Q: What surface does this minibinder cover on its target, a DUF3368 domain-containing protein from Cyanophyceae?

Target: MIVICDTSPILYLLLINQIELLPRLYQTIIIPDVVQAEMQAPGAPLALQNWIDHPPEWLEICSVAPGNDPRLQRLQAGEQAAILLAQSLKADLLIVDDLAARQIAQKLGINIIGLLGILGEAGRRNWLNFPETLRQLLEVTNFRASPQLVQDLLKEFYR

Starting binder: MLKFEEWANMSFEELLDAIKNRPLSIKEMVYFLVAMEDFKKKEGDEEEYRELLEAYRKKMDSF

Structure prediction before any mutation:
Amino acid sequence: MIVICDTSPILYLLLINQIELLPRLYQTIIIPDVVQAEMQAPGAPLALQNWIDHPPEWLEICSVAPGNDPRLQRLQAGEQAAILLAQSLKADLLIVDDLAARQIAQKLGINIIGLLGILGEAGRRNWLNFPETLRQLLEVTNFRASPQLVQDLLKEFYR
Amino acid sequence: MLKFEEWANMSFEELLDAIKNRPLSIKEMVYFLVAMEDFKKKEGDEEEYRELLEAYRKKMDSF
């Protein structure tokens, strides 16, 4: 299984102490070299810098050739690199939260999941207290999700 | 909007009244769920938990 990840899902998982969900669900996560560089940047949150300075054995880093695909030009560099790498490796899954990046990836036939989807899956498996973990994400971080997205997840989880 | 700590300190009757009768934001719905699950863990009354859960489901259907 080939799973590519963008910067922000890793940040938020670190902030809520749930980074170990990634190897537990997917065994190996691949990030583009551009995403690694974003985490190492002097302005990046210390949680990201410290984590990427001592990368876990389940994290792989792959270089990505820049592309000129006009469909990607409005996206952040890390998001562009993640989509390009997912295409190049024929990834089974792309972990991404940005709405525009998600919409473009889906149009390109790339399967996606977001942070809320990962937490929902972990909750269904009884690996975490789902309402409390969601509360921590929404209270303790600056993570923004549409009210509709949260509503759909809550409705499904407690059906 | 009530703060999480206010939700966390509600009794069964207060939780039931809040979910049935208050207009709640999606964030407050999350707070209710945390309080409901904590109530179940602490109190152990299965019938009261079922009543809260049914009221939640009805609220979400009307959302």
């Amino acid at each position: 299984m080939i799973v590519i990840c963008d910067t922000s899902p890793i940040l938020y998982l670190l902030l809520i102490n749930q980074i170990e969900l990634l190897p537990r669900l997917y065994q190996t996560i691949i990030i583009p070299d551009v995403v690694q560089a974003e985490m190492q940047a002097p302005g990046a949150p210390l949680a990201l810098q410290n984590w990427i300075d001592h990368p876990p054995e389940w994290l792989e880093i792959c270089s990505v050739a820049p592309g000129n695909d006009p469909r990607l030009q409005r996206l952040q560099a890390g998001e562009q690199a993640a989509i390009l790498l997912a295409q190049s490796l024929k990834a089974d899954l792309l972990i991404v939260d940005d709405l525009a990046a998600r919409q473009i990836a889906q149009k390109l036939g790339i399967n996606i999941i977001g942070l809320l989807g990962i937490l929902g899956e972990a909750g269904r498996r009884n690996w975490l207290n789902f309402p409390e973990t969601l509360r921590q994400l929404l209270e303790v971080t600056n993570f923004r999700a549409s009210p509709q997205l949260v509503q759909d997840l809550l409705k499904e989880f407690y059906r | 909007m009530l703060k999480f700590e206010e939700w966390a300190n509600m009794s069964f009757e207060e939780l039931l009244d809040a979910i049935k009768n208050r207009p709640l934001s999606i964030k407050e719905m999350v707070y209710f769920l945390v309080a409901m699950e904590d109530f179940k863990k602490k109190e152990g009354d299965e019938e009261e938990y079922r009543e809260l859960l049914e009221a939640y489901r009805k609220k979400m259907d009307s959302f």

A: Mainly two helices near the target's C-terminus, with exposed leucines and a tyrosine among charged side chains. Residues numbered above 100 here are the target's; the rest are the binder's. All structures and binding effects come from a prediction model, not from measurement.

Q: Does glutamate in place of Val34 improve or worsen predicted binding?

A: It worsens it greatly. Valine, on the binder's third helix, nestles against Pro131, Glu132 and Arg135. A negative charge there probably suffers from burial and from nearby Glu132, and the model finds no reliable arrangement. The starting design remains the parent sequence.

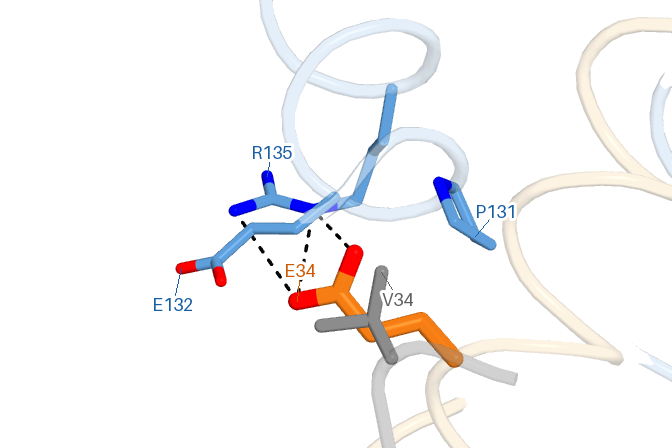
Glutamate in place of Val34 near Pro131, Glu132 and Arg135, with the old side chain gray, the new orange and target residues blue. Here and below, any dashes link polar atoms that lie close in one sampled model; the text follows the consensus of the predictions, so the two can differ.

Q: Characterise the step with isoleucine in place of Phe4, aspartate in place of Glu37, leucine in place of Tyr49 and phenylalanine in place of Tyr56.

A: Predicted binding is severely impaired. Position 4 still meets Arg135, but the others all leave Tyr158: Asp37 hydrogen-bonds to Asn129, Phe56 turns to Leu154, and Leu49 loses a faint contact. Uncovering Tyr158 may be the cost, though no substitution can be singled out.

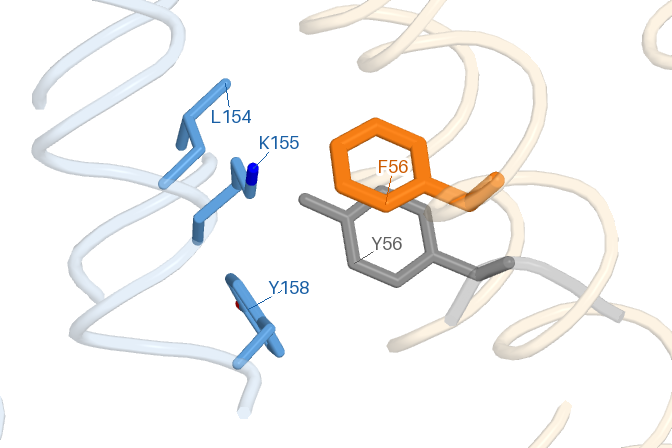
Phenylalanine in place of Tyr56, with Leu154, Lys155 and Tyr158.

Q: Give a verdict on phenylalanine in place of Tyr31 and glutamate in place of Arg57: tighter, looser or the same?

A: Tighter, as modelled, and both carry forward. Phe31 still lies against Arg135 and Glu139, without tyrosine's hydrogen bond to Glu139. Glu57 gives up arginine's bonds to the backbone of Tyr158 and Arg159. Elsewhere, Phe4's backbone bonds to Glu139, Lys27 bonds to Leu138's backbone, and Val30 reaches Leu138. This reseating may explain the gain, which belongs to the pair.

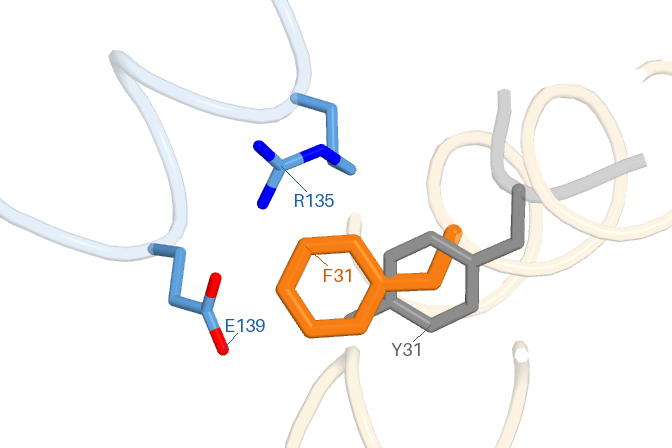
Phenylalanine in place of Tyr31, with Arg135 and Glu139.

Q: Will alanine in place of Phe4, methionine in place of Ile26, serine in place of Glu37 and leucine in place of Glu57 let the binder engage more strongly?

A: No, far less strongly in the prediction, which yields no dependable complex. In the parent sequence, Phe4 covers Arg135, Ile26 meets Pro147 and Val150, and Glu37 rests on Tyr158. Shrinking or reshaping several supports at once plausibly undoes the fit.

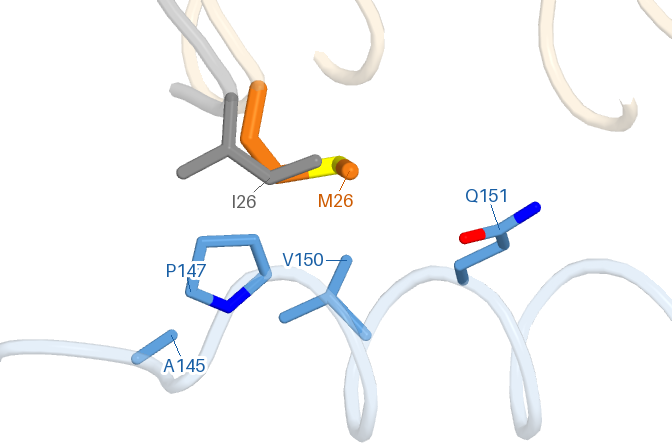
Methionine in place of Ile26, with Ala145, Pro147, Val150 and Gln151.

Q: What would you expect leucine in place of Met60 to do to binding?

A: Probably weaken it greatly. On the fourth helix, leucine keeps methionine's packing and backbone hydrogen bond with Gln151 and adds Leu154 and Lys155, while Leu33 loses Leu154. These contacts do not explain such a drop.

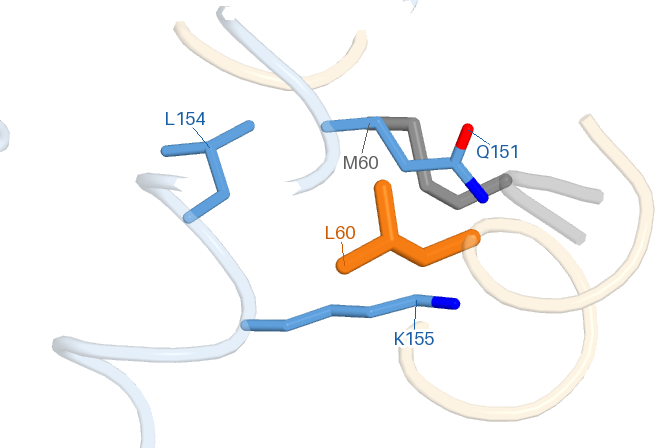
Leucine in place of Met60, with Gln151, Leu154 and Lys155.

Q: Does pairing asparagine in place of Asp45 with leucine in place of Met60 help or hurt?

A: It hurts predicted binding, though less than leucine alone. Leu60 makes the same contacts, and loop position 45 stays off the target, so the difference has no evident interface cause.

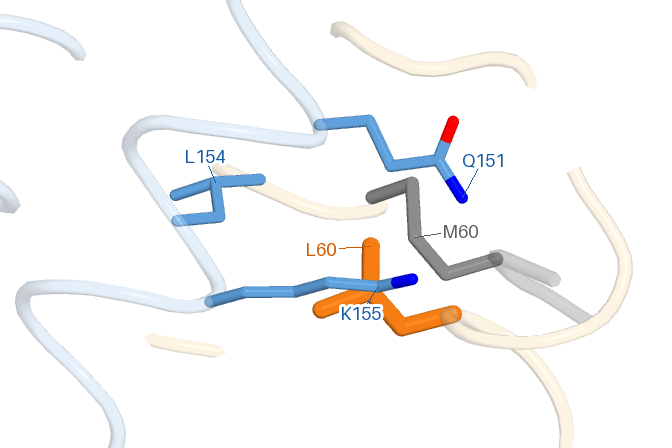
Leucine in place of Met60 in the paired variant, with Gln151, Leu154 and Lys155.

Q: Characterise glutamine in place of both Glu37 and Glu57, threonine in place of Glu43 and asparagine in place of Asp45.

A: Improved predicted binding; all four join the parent sequence. Gln57 settles against Tyr158, which glutamate only grazed, while Gln37 leaves that ring to brush Asn129, Pro131 and Phe157. Positions 43 and 45 make no lasting contact. Shedding four negative charges may suit a site bearing Glu132 and Glu139, but individual contributions are unresolved.

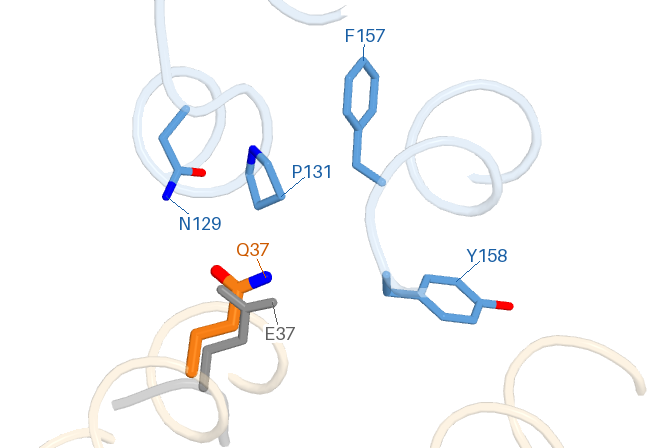
Glutamine in place of Glu37, with Asn129, Pro131, Phe157 and Tyr158.

Q: Tighter, looser or the same with arginine in place of Asp61?

A: About the same, by prediction. Aspartate's salt bridge with Lys155 disappears and arginine merely skims Gln151, suggesting the bridge contributes little.

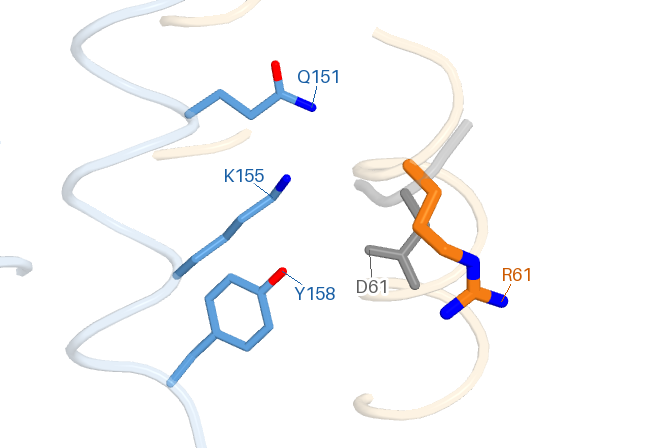
Arginine in place of Asp61, with Gln151, Lys155 and Tyr158.

Q: Will threonine in place of Asp61 make it engage more strongly?

A: No, about as strongly in the model. Threonine also trades the bridge for a light touch on Gln151. Water may compete with this ion pair at the helix's end. Asp61 stays.

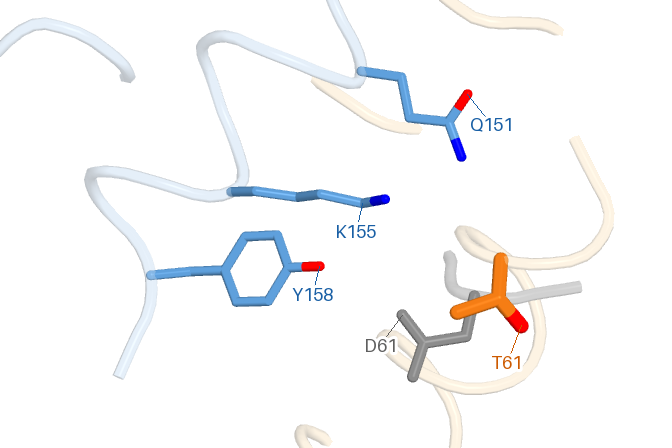
Threonine in place of Asp61, with Gln151, Lys155 and Tyr158.

Q: What do you expect from phenylalanine in place of Met60?

A: Probably weaker binding. The ring extends beyond Gln151 to Leu154, Lys155 and Tyr158, and Asp61 loses its salt bridge. Since that bridge seems dispensable, awkward bulk is the likelier cause.

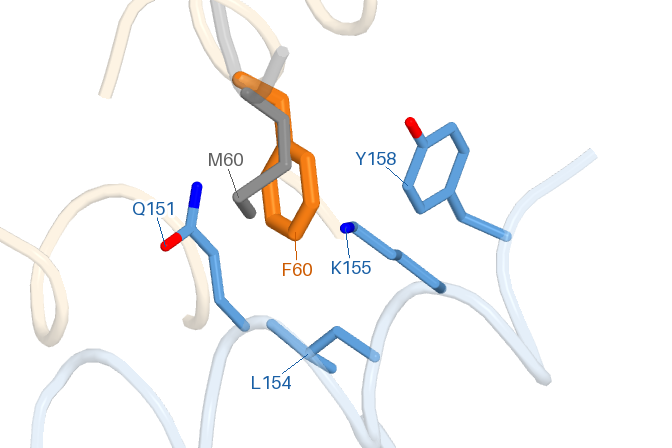
Phenylalanine in place of Met60, with Gln151, Leu154, Lys155 and Tyr158.

Q: Does leucine in place of Met60 improve or worsen the present parent sequence?

A: It improves predicted binding and is kept. Leucine again adds Leu154 and Lys155 to its Gln151 contact. Val30 reaches Leu154 and Gln57 hydrogen-bonds to Tyr158, while Asp61's bridge goes. Leucine's own contacts match those in the steps where it hurt, so its value apparently depends on the surrounding sequence, perhaps on Gln57.

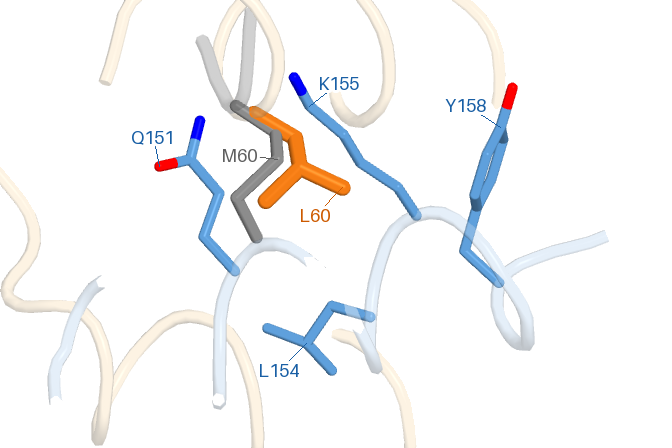
Leucine in place of Met60, with Gln151, Leu154, Lys155 and Tyr158.

Q: Characterise the outcome of arginine in place of Met29.

A: Severely impaired binding is predicted. Methionine, on the third helix, just brushes Leu154; arginine hydrogen-bonds to Gln151. That bond may not repay the cost of putting a charge beside a nonpolar patch.

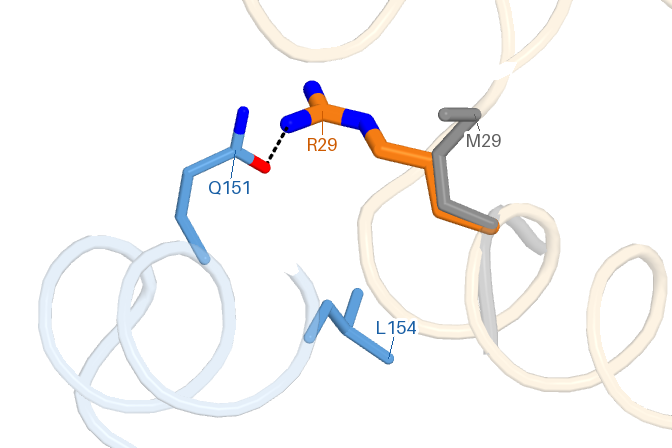
Arginine in place of Met29, with Gln151 and Leu154.

Q: What is the verdict on phenylalanine in place of Ile26, histidine in place of Leu33, isoleucine in place of Leu60 and glutamate in place of Phe63?

A: Much looser, as computed. Phe26 gains Leu138 but leaves Gln151 and Leu154, Ile60 retains only packing against Gln151, and Glu63 comes off the target. His33 brings a polar ring against Pro131, Leu154 and Tyr158. Val30 also loses Leu154, and Gln57 its bond to Tyr158. New hydrogen bonds elsewhere apparently cannot offset the combined loss of nonpolar packing.

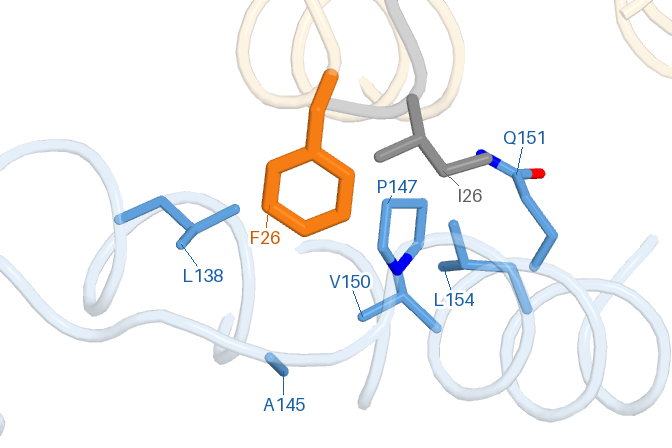
Phenylalanine in place of Ile26, with Leu138, Ala145, Pro147, Val150, Gln151 and Leu154.

Q: Will alanine in place of Lys3 strengthen engagement?

A: No, predicted strength is about the same. Either side chain in this N-terminal loop only grazes Glu139, so the charge seems unimportant. Lys3 stays.

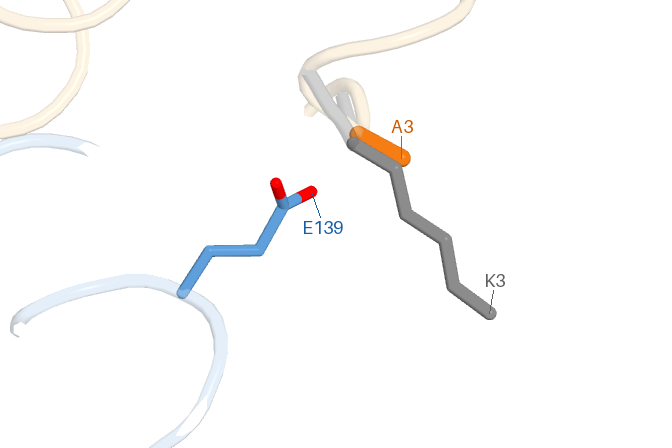
Alanine in place of Lys3, with Glu139.

Q: What would tyrosine in place of Phe63 do, if anything?

A: Probably nothing. Tyrosine touches Gln151 more lightly than phenylalanine does, but the binder's terminal residue likely has room for a hydroxyl. Phe63 stays.

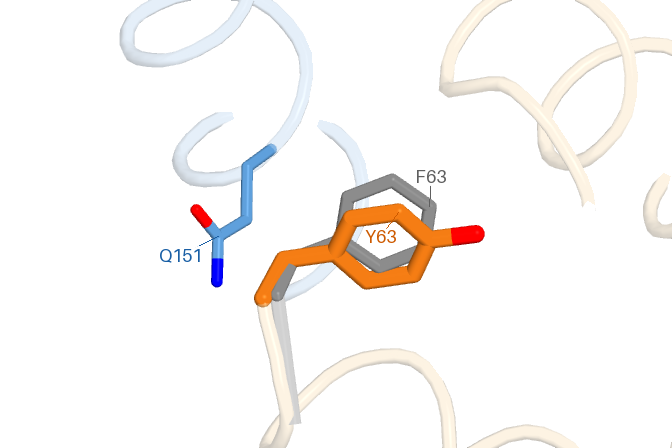
Tyrosine in place of Phe63, with Gln151.

Q: Is binding better or worse with glutamate in place of both Lys27 and Asp61, isoleucine in place of Val30 and phenylalanine in place of Leu60?

A: Far worse, the model predicts, with no trustworthy placement. Glutamate cannot donate Lys27's hydrogen bond to Leu138's backbone. Isoleucine may crowd Val30's seat among Leu134, Arg135, Leu138 and Leu154, and Phe60 has already fared poorly alone. The blame cannot be divided.

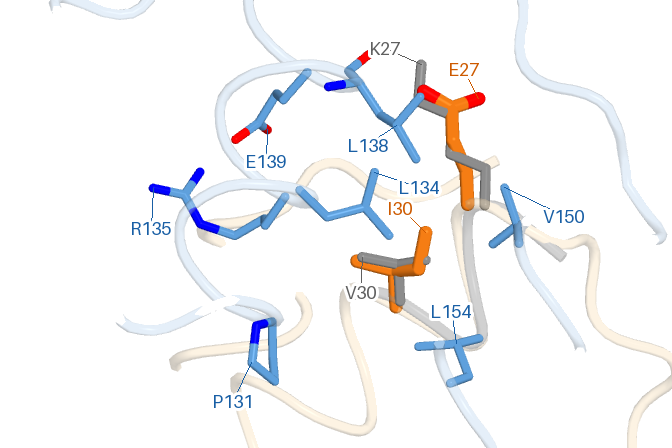
Isoleucine in place of Val30 and glutamate in place of Lys27, laid onto the parent sequence's pose near Pro131, Leu134, Arg135, Leu138, Glu139, Val150 and Leu154.

Q: Characterise tyrosine in place of Lys27 with glutamine in place of Phe63.

A: Impaired predicted binding. Tyr27 still lies against Leu138 and reaches Arg144, but bonds to Ala145's backbone instead of Leu138's. Gln63 scarcely meets Gln151. Either the displaced bond or the lost terminal ring could be responsible.

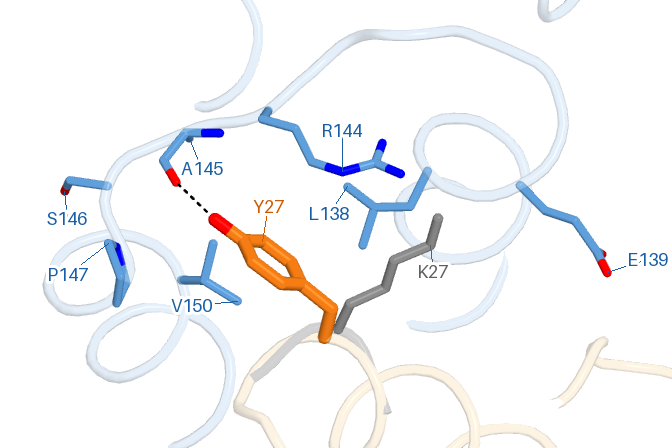
Tyrosine in place of Lys27, with Leu138, Glu139, Arg144, Ala145, Ser146, Pro147 and Val150.

Q: Which design comes out best overall?

A: The one carrying Phe31, Gln37, Thr43, Asn45, Gln57 and Leu60. It has a confidently modelled interface and far better predicted binding than the start.

Final binder: MLKFEEWANMSFEELLDAIKNRPLSIKEMVFFLVAMQDFKKKTGNEEEYRELLEAYQKKLDSF

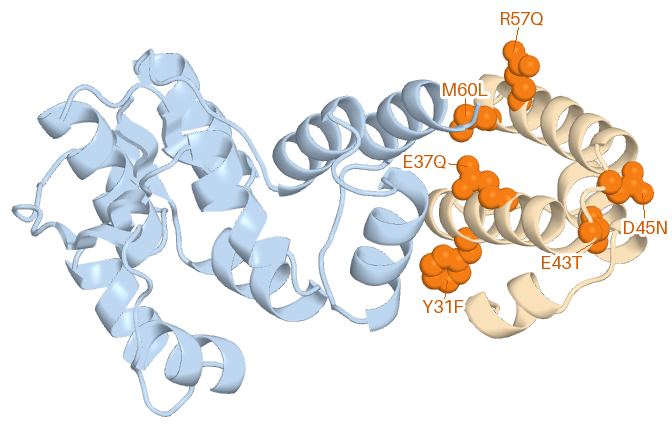
The final complex, with the target pale blue, the binder pale orange and side chains that differ from the start as orange spheres.

Q: What does this target want from a binder?

A: The predictions favor a compact nonpolar core: Ile26 against Pro147 and Val150, Val30 among the target's leucines, and Leu33 and Val34 over Pro131. Aromatic Phe4 and Phe31 cover Arg135, Lys27 donates a bond to Leu138's backbone, and Leu53, Tyr56 and neutral Gln57 surround Tyr158. Several of these preferences rest only on combined substitutions.

At position 60, leucine is favored only in the background with fewer acidic residues, and phenylalanine is disfavored. Positions 3 and 61 look tolerant, and 63 accepts phenylalanine or tyrosine. The predictions argue against glutamate at 34, arginine at 29, uncovering Tyr158, and assuming that extra contacts mean a better design.